# Tuning a nanobody against a YolD-like protein

The target was a YolD-like family protein from Paenibacillus.

Target sequence: MFNRTCEPSAMINSTMNEAAWTQTSHVLEESLRRHLKVTLHLAGAEPEQEIRGFVTVINTYLEEIKFRAEDEWLWIKFSSIASAHT

Starting nanobody, numbered sequentially along its chain: QWQLVESGGGLVQAGGSLRLSCTASGFTVRKVLMGWYRQTAGNEREWVAAIFLSGRTEYADSVKGRFTISRDNAKNTVYLQMNSLKPEDTAVYYCAATLSYDYGGGDPEHYWGQGTPVTVSS

This is the structural model for those sequences.
Amino acid sequence: MFNRTCEPSAMINSTMNEAAWTQTSHVLEESLRRHLKVTLHLAGAEPEQEIRGFVTVINTYLEEIKFRAEDEWLWIKFSSIASAHT
Amino acid sequence: QWQLVESGGGLVQAGGSLRLSCTASGFTVRKVLMGWYRQTAGNEREWVAAIFLSGRTEYADSVKGRFTISRDNAKNTVYLQMNSLKPEDTAVYYCAATLSYDYGGGDPEHYWGQGTPVTVSS
């Protein structure tokens, strides 16, 4: 087993509270489980960005998702997601 | 480094109850897909229950209605409450943390605890 850097996961409450994480993680997991297209609001970009697509991998070790947008694949850190909805 | 420590196993009469605990260190259980598995001698580990990042739970058909998985984020601990125990529930129970998972669900990689034995006598 190798060392992991978990600072982004330890910082979830600095950008997203417990209820928001519960809602966001629910949407990500439903996208993965049910093949549902979802909208992500990305934090830290100006103007703020929305992207739509499908979650194809959740990697809890790296705290990121693999996301299939219209014609590209993206790796998105948990900390970059401000919110998510269907 | 990640560690998972199970406790709470033992000998119980059929119809009885037992609560297993799994305390994690090195990571936060609310950010990880946590589960319980069990294994009898000569067999592969059998999935029992899971609690997802959102708190949603799933159970194997053989335990549904009798077992409850739960999570205490403040104690960084996952529980398996086992009620109405049957002799066929006898096994070593393992706590597991799933590292990564995808659609189509190949065999995801897990980090395992050392296991806690449960014996249900008739």

All structures and binding outcomes here were computed predictions, with no experimental measurements behind them.

## CDR1 and its partners in CDR3

Step 1 changed the binder's arginine 30 to serine and tyrosine 101 to glutamine, and the predicted complex became more stable. Arg30 had rested against target Glu18 and Trp21, whereas Ser30 made a backbone hydrogen bond with Trp21. Gln101 kept the contact with target Leu32 and the backbone pairing with target Ile58, but lost tyrosine's packing on Ile58 and its hydrogen bond to target Glu29. Nearby, binder Lys31 gained contact with target Phe78. Both changes were carried forward, though neither could be credited alone.

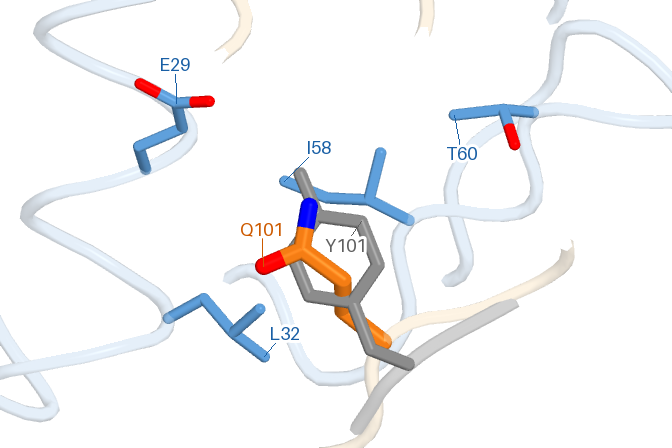
Tyrosine 101 to glutamine, with the old side chain gray, the new one orange, and target Glu29, Leu32 and Ile58 blue. Dashes in these pictures mark polar contacts in a single prediction; only those that persist from model to model count as bonds in the text.

In step 2, the variant with valine 32 to isoleucine and serine 100 to tyrosine was predicted to bind less tightly than the best design so far. Binder Val32 had touched target Thr60, and Ser100 had touched target Asn59. The variant could not be placed reliably, so any crowding by the larger side chains remained a guess.

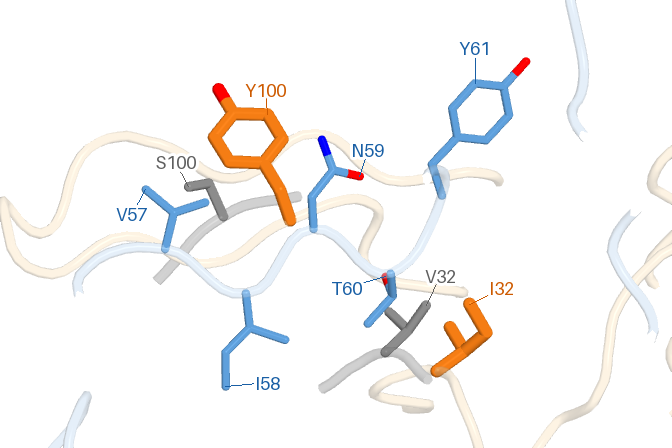
Valine 32 to isoleucine and serine 100 to tyrosine, near target Asn59 and Thr60.

Step 3 changed lysine 31 to phenylalanine, with no net effect on predicted binding. Both side chains lay against target Trp21 and Phe78, but the ring replaced lysine's salt bridge to target Glu63 with simple packing. Aromatic contact may have offset the lost charge pair. Lysine stayed.

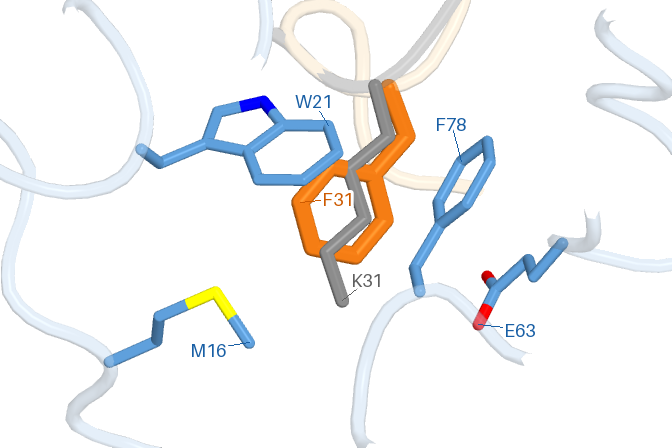
Lysine 31 to phenylalanine among target Trp21, Glu63 and Phe78.

After serine 30 to methionine and valine 32 to tyrosine in step 4, modelled binding moved sharply downward. Small residues beside target Trp21 and Thr60 had both become bulky. They may not have fitted, although no trustworthy arrangement emerged to show it.

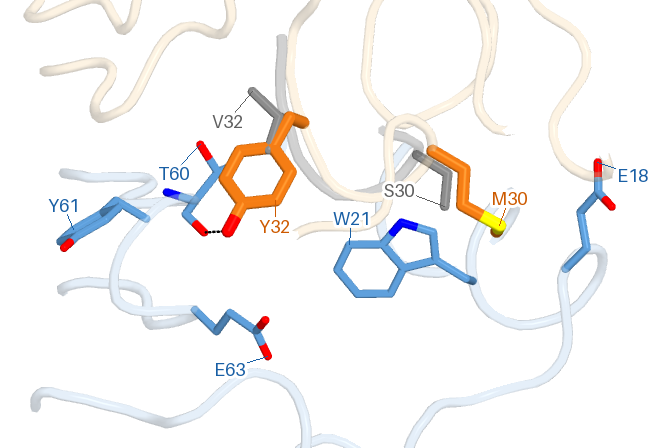
Serine 30 to methionine and valine 32 to tyrosine, near target Trp21 and Thr60.

## CDR2 and the target helix

Following valine 32 to asparagine and serine 54 to lysine in step 5, the predicted complex was far less stable. Ser54 had sat close against the target helix, touching His26 and hydrogen bonding with Ser25 and Glu29. Lysine might seem a natural partner for that glutamate, but the variant had no dependable binding position, and the change beside target Thr60 could also have been responsible.

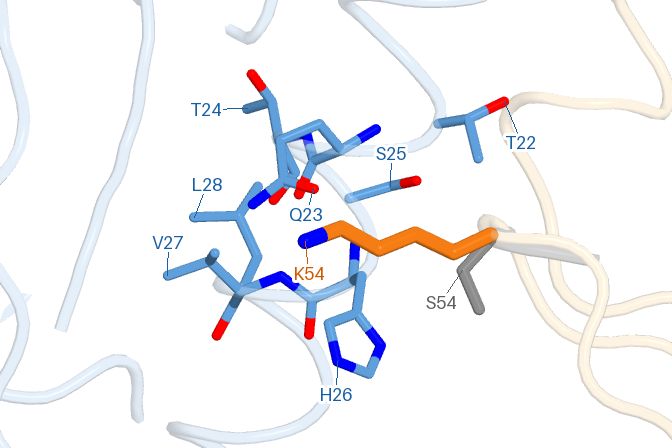
Serine 54 to lysine, laid onto the earlier design's pose beside target Ser25 and His26.

The step 6 variant, with leucine 53 to glutamine and leucine 99 to phenylalanine, was expected to bind much less tightly. Leu53 had packed against target Glu29 and Thr60, while Leu99 had paired its backbone with target Thr60 and Tyr61. With the new geometry uncertain, added polarity at one site could not be separated from added bulk at the other.

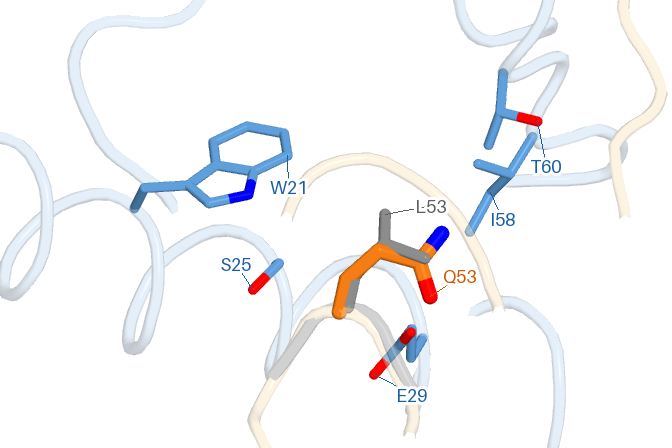
Leucine 53 to glutamine, overlaid on the earlier pose near target Glu29 and Thr60.

Step 7 changed only serine 54 to asparagine, and predicted binding was severely impaired. No reliable complex remained, even though asparagine is polar and only modestly larger. This suggested that serine's hydrogen bonds to target Ser25 and Glu29 depended on a very close fit.

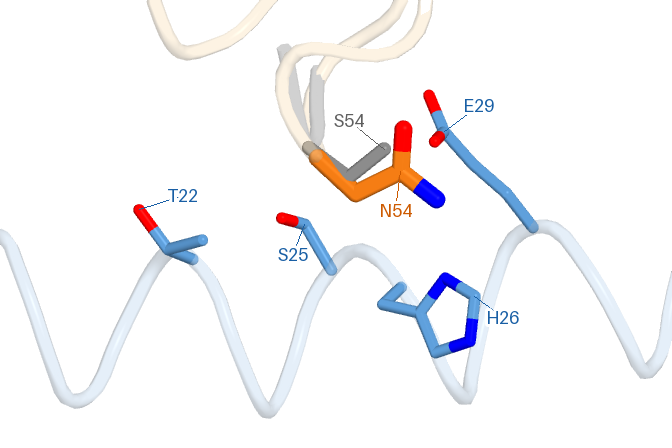
Serine 54 to asparagine, overlaid on the earlier pose beside target Ser25, His26 and Glu29.

## Around the target's Thr60 loop

With serine 30 to tryptophan and leucine 99 to tryptophan in step 8, computed binding fell steeply. The original residues had met target Trp21 and Tyr61, so ring stacking was conceivable. Stacking needs room, however, and the lack of a credible bound structure left open which site had failed to provide it, if either.

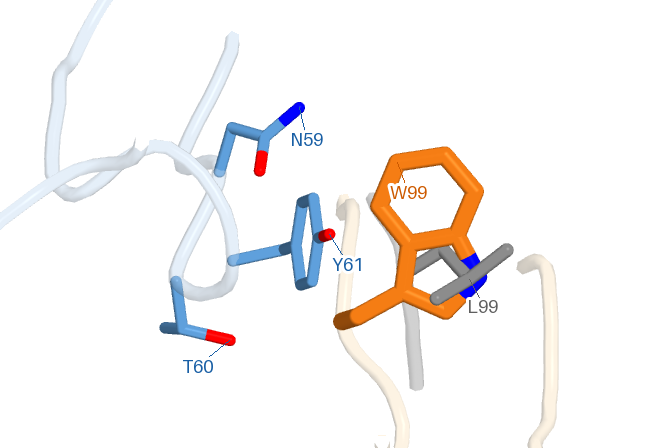
Leucine 99 to tryptophan beside target Asn59, Thr60 and Tyr61.

Following valine 32 to isoleucine and leucine 33 to methionine in step 9, the modelled complex was less stable. Binder Val32 had leaned on target Thr60, which Leu33 only grazed, and the new contacts were unresolved. Isoleucine at position 32 had now appeared in two setbacks, though never alone.

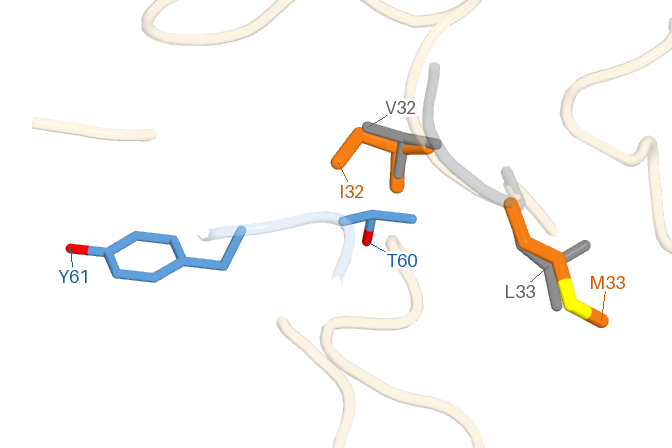
Valine 32 to isoleucine and leucine 33 to methionine, near target Thr60 and Tyr61.

Step 10 combined leucine 33 to tyrosine, aspartate 102 to arginine and tyrosine 103 to glycine, giving a variant predicted to bind far less tightly. Leu33 and Asp102 had made only marginal contact, but Tyr103 had packed against target His35 and Thr56 and paired with the latter's backbone. Glycine may have loosened that pairing, although three changes and an uncertain structure allowed no firm attribution.

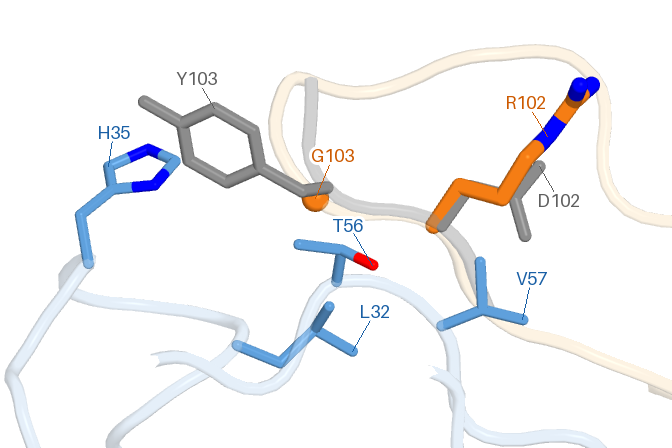
Aspartate 102 to arginine and tyrosine 103 to glycine, near target His35, Thr56 and Val57.

Step 11 changed valine 32 to threonine, and predicted binding was enhanced. Threonine touched target Thr60 just as valine had, and binder Asn73 lost its packing on target Glu18, so the contacts did not explain the gain. Threonine keeps valine's branched shape while adding a hydroxyl, which perhaps suited this partly polar spot. The change was kept.

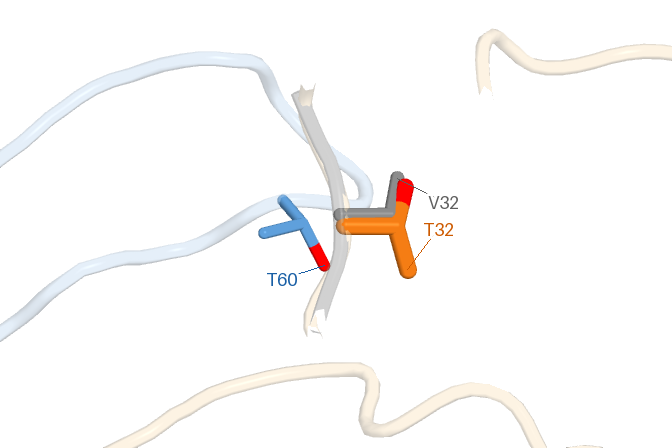
Valine 32 to threonine beside target Thr60.

After leucine 33 to asparagine and leucine 99 to asparagine in step 12, modelled binding dropped far below that of the best design so far. Both leucines had been near target Thr60, with Leu99 supplying backbone hydrogen bonds. The variant found no convincing placement, possibly because one or both hydrophobic side chains had helped hold the binder's loops in shape.

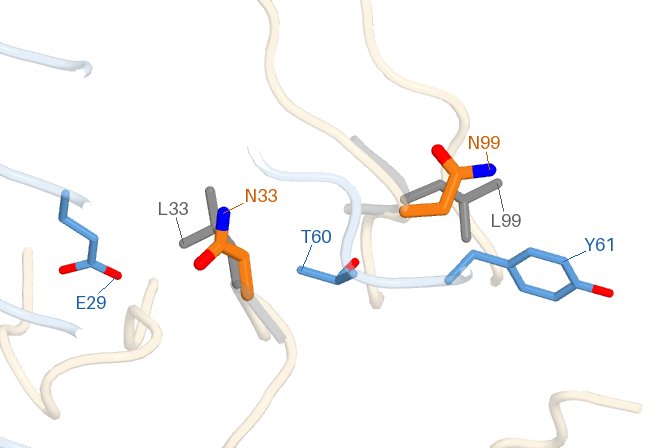
Leucines 33 and 99 to asparagine, near target Glu29, Thr60 and Tyr61.

## CDR3 along the target strand

Following threonine 32 to histidine and glutamine 101 to isoleucine in step 13, the predicted complex was much less stable. Thr32 had met target Thr60, while Gln101 had contacted target Leu32 and Ile58. The new contacts could not be established, but histidine fitted the pattern of larger residues at binder position 32 accompanying losses.

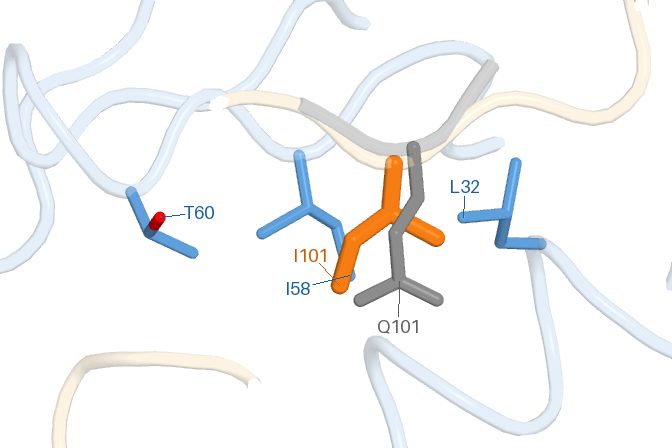
Glutamine 101 to isoleucine near target Leu32, Ile58 and Thr60.

The step 14 variant, with glutamine 101 to tyrosine and aspartate 102 to glycine, was predicted to bind more tightly. Tyr101 recovered packing against target Ile58, while Gly102, like the aspartate, only brushed the target. Binder Tyr103 also gained a hydrogen bond to the backbone of target Leu32. Better hydrophobic contact, a more flexible loop or both may have helped, and the pair was carried forward.

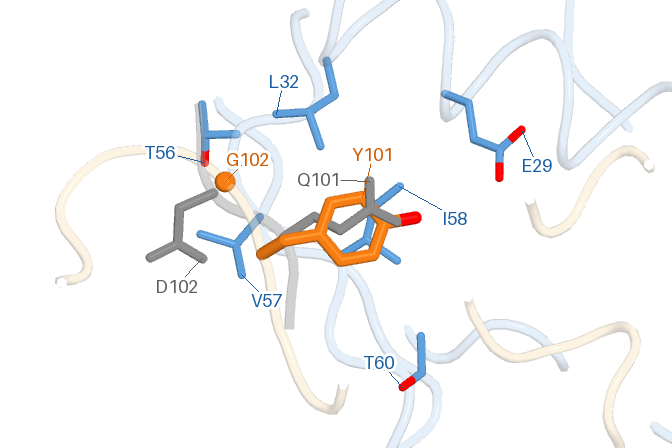
Glutamine 101 to tyrosine and aspartate 102 to glycine, near target Leu32, Val57 and Ile58.

Step 15 changed serine 100 to tyrosine, leaving predicted binding about the same. The ring kept the contact with target Asn59 and reached target Val57 without evident benefit, so serine stayed. Its harmlessness here pointed to Ile32 as the likelier problem in step 2, although the surrounding sequence had since changed.

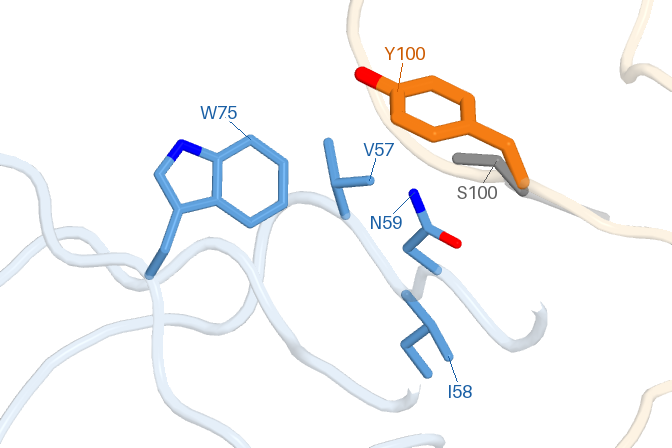
Serine 100 to tyrosine beside target Val57 and Asn59.

With phenylalanine 52 to tyrosine, tyrosine 101 to isoleucine and tyrosine 103 to leucine in step 16, computed binding moved upward. Tyr52 still lay against target Glu29, and Ile101 preserved the contacts with target Leu32 and Ile58. Leu103 kept its packing and backbone pairing with target Thr56 but gave up target Leu32 and His35. The contacts offered no clear reason for the gain. All three changes were kept, and the tolerance of Ile101 cast further suspicion on His32 in step 13.

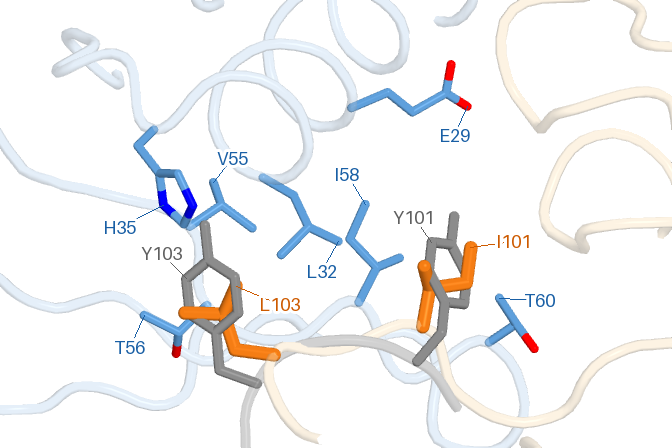
Tyrosine 101 to isoleucine and tyrosine 103 to leucine, near target Leu32, His35, Thr56 and Ile58.

## The whole interface

The step 16 design was the best overall, predicted to bind far better than the start. It carried Ser30, Thr32, Tyr52, Ile101, Gly102 and Leu103.

Final sequence: QWQLVESGGGLVQAGGSLRLSCTASGFTVSKTLMGWYRQTAGNEREWVAAIYLSGRTEYADSVKGRFTISRDNAKNTVYLQMNSLKPEDTAVYYCAATLSIGLGGGDPEHYWGQGTPVTVSS

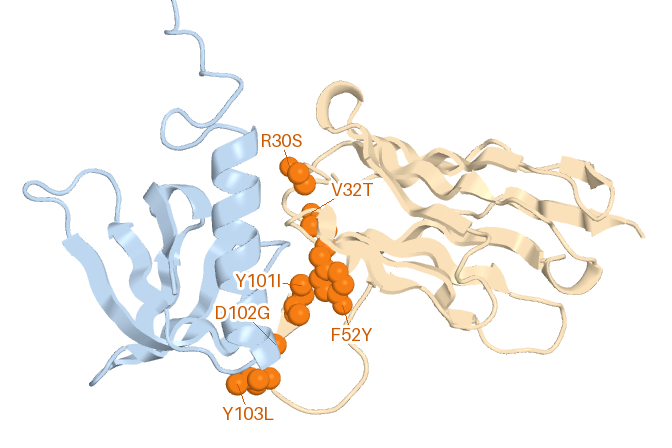
The final complex, with the target pale blue, the binder pale orange and side chains that differ from the start as orange spheres.

The predictions favored a binder whose positions 99, 101 and 103 paired backbone to backbone with the target between Thr56 and Tyr61. Leucine suited position 99, while tyrosine or a branched hydrophobic residue served at 101 and 103, with glycine between them. Against the target helix, they favored an aromatic residue at 52, leucine at 53 and especially serine at 54. In CDR1, the preferred design had serine at 30, a side chain at 31 able to reach target Trp21 and Phe78, and compact threonine at 32.

The clearest thing to avoid was enlarging binder Ser54. Bulk at 30 or 32 and replacement of Leu33, Leu53 or Leu99 also accompanied weaker predicted binding, though those changes were tested only in combination.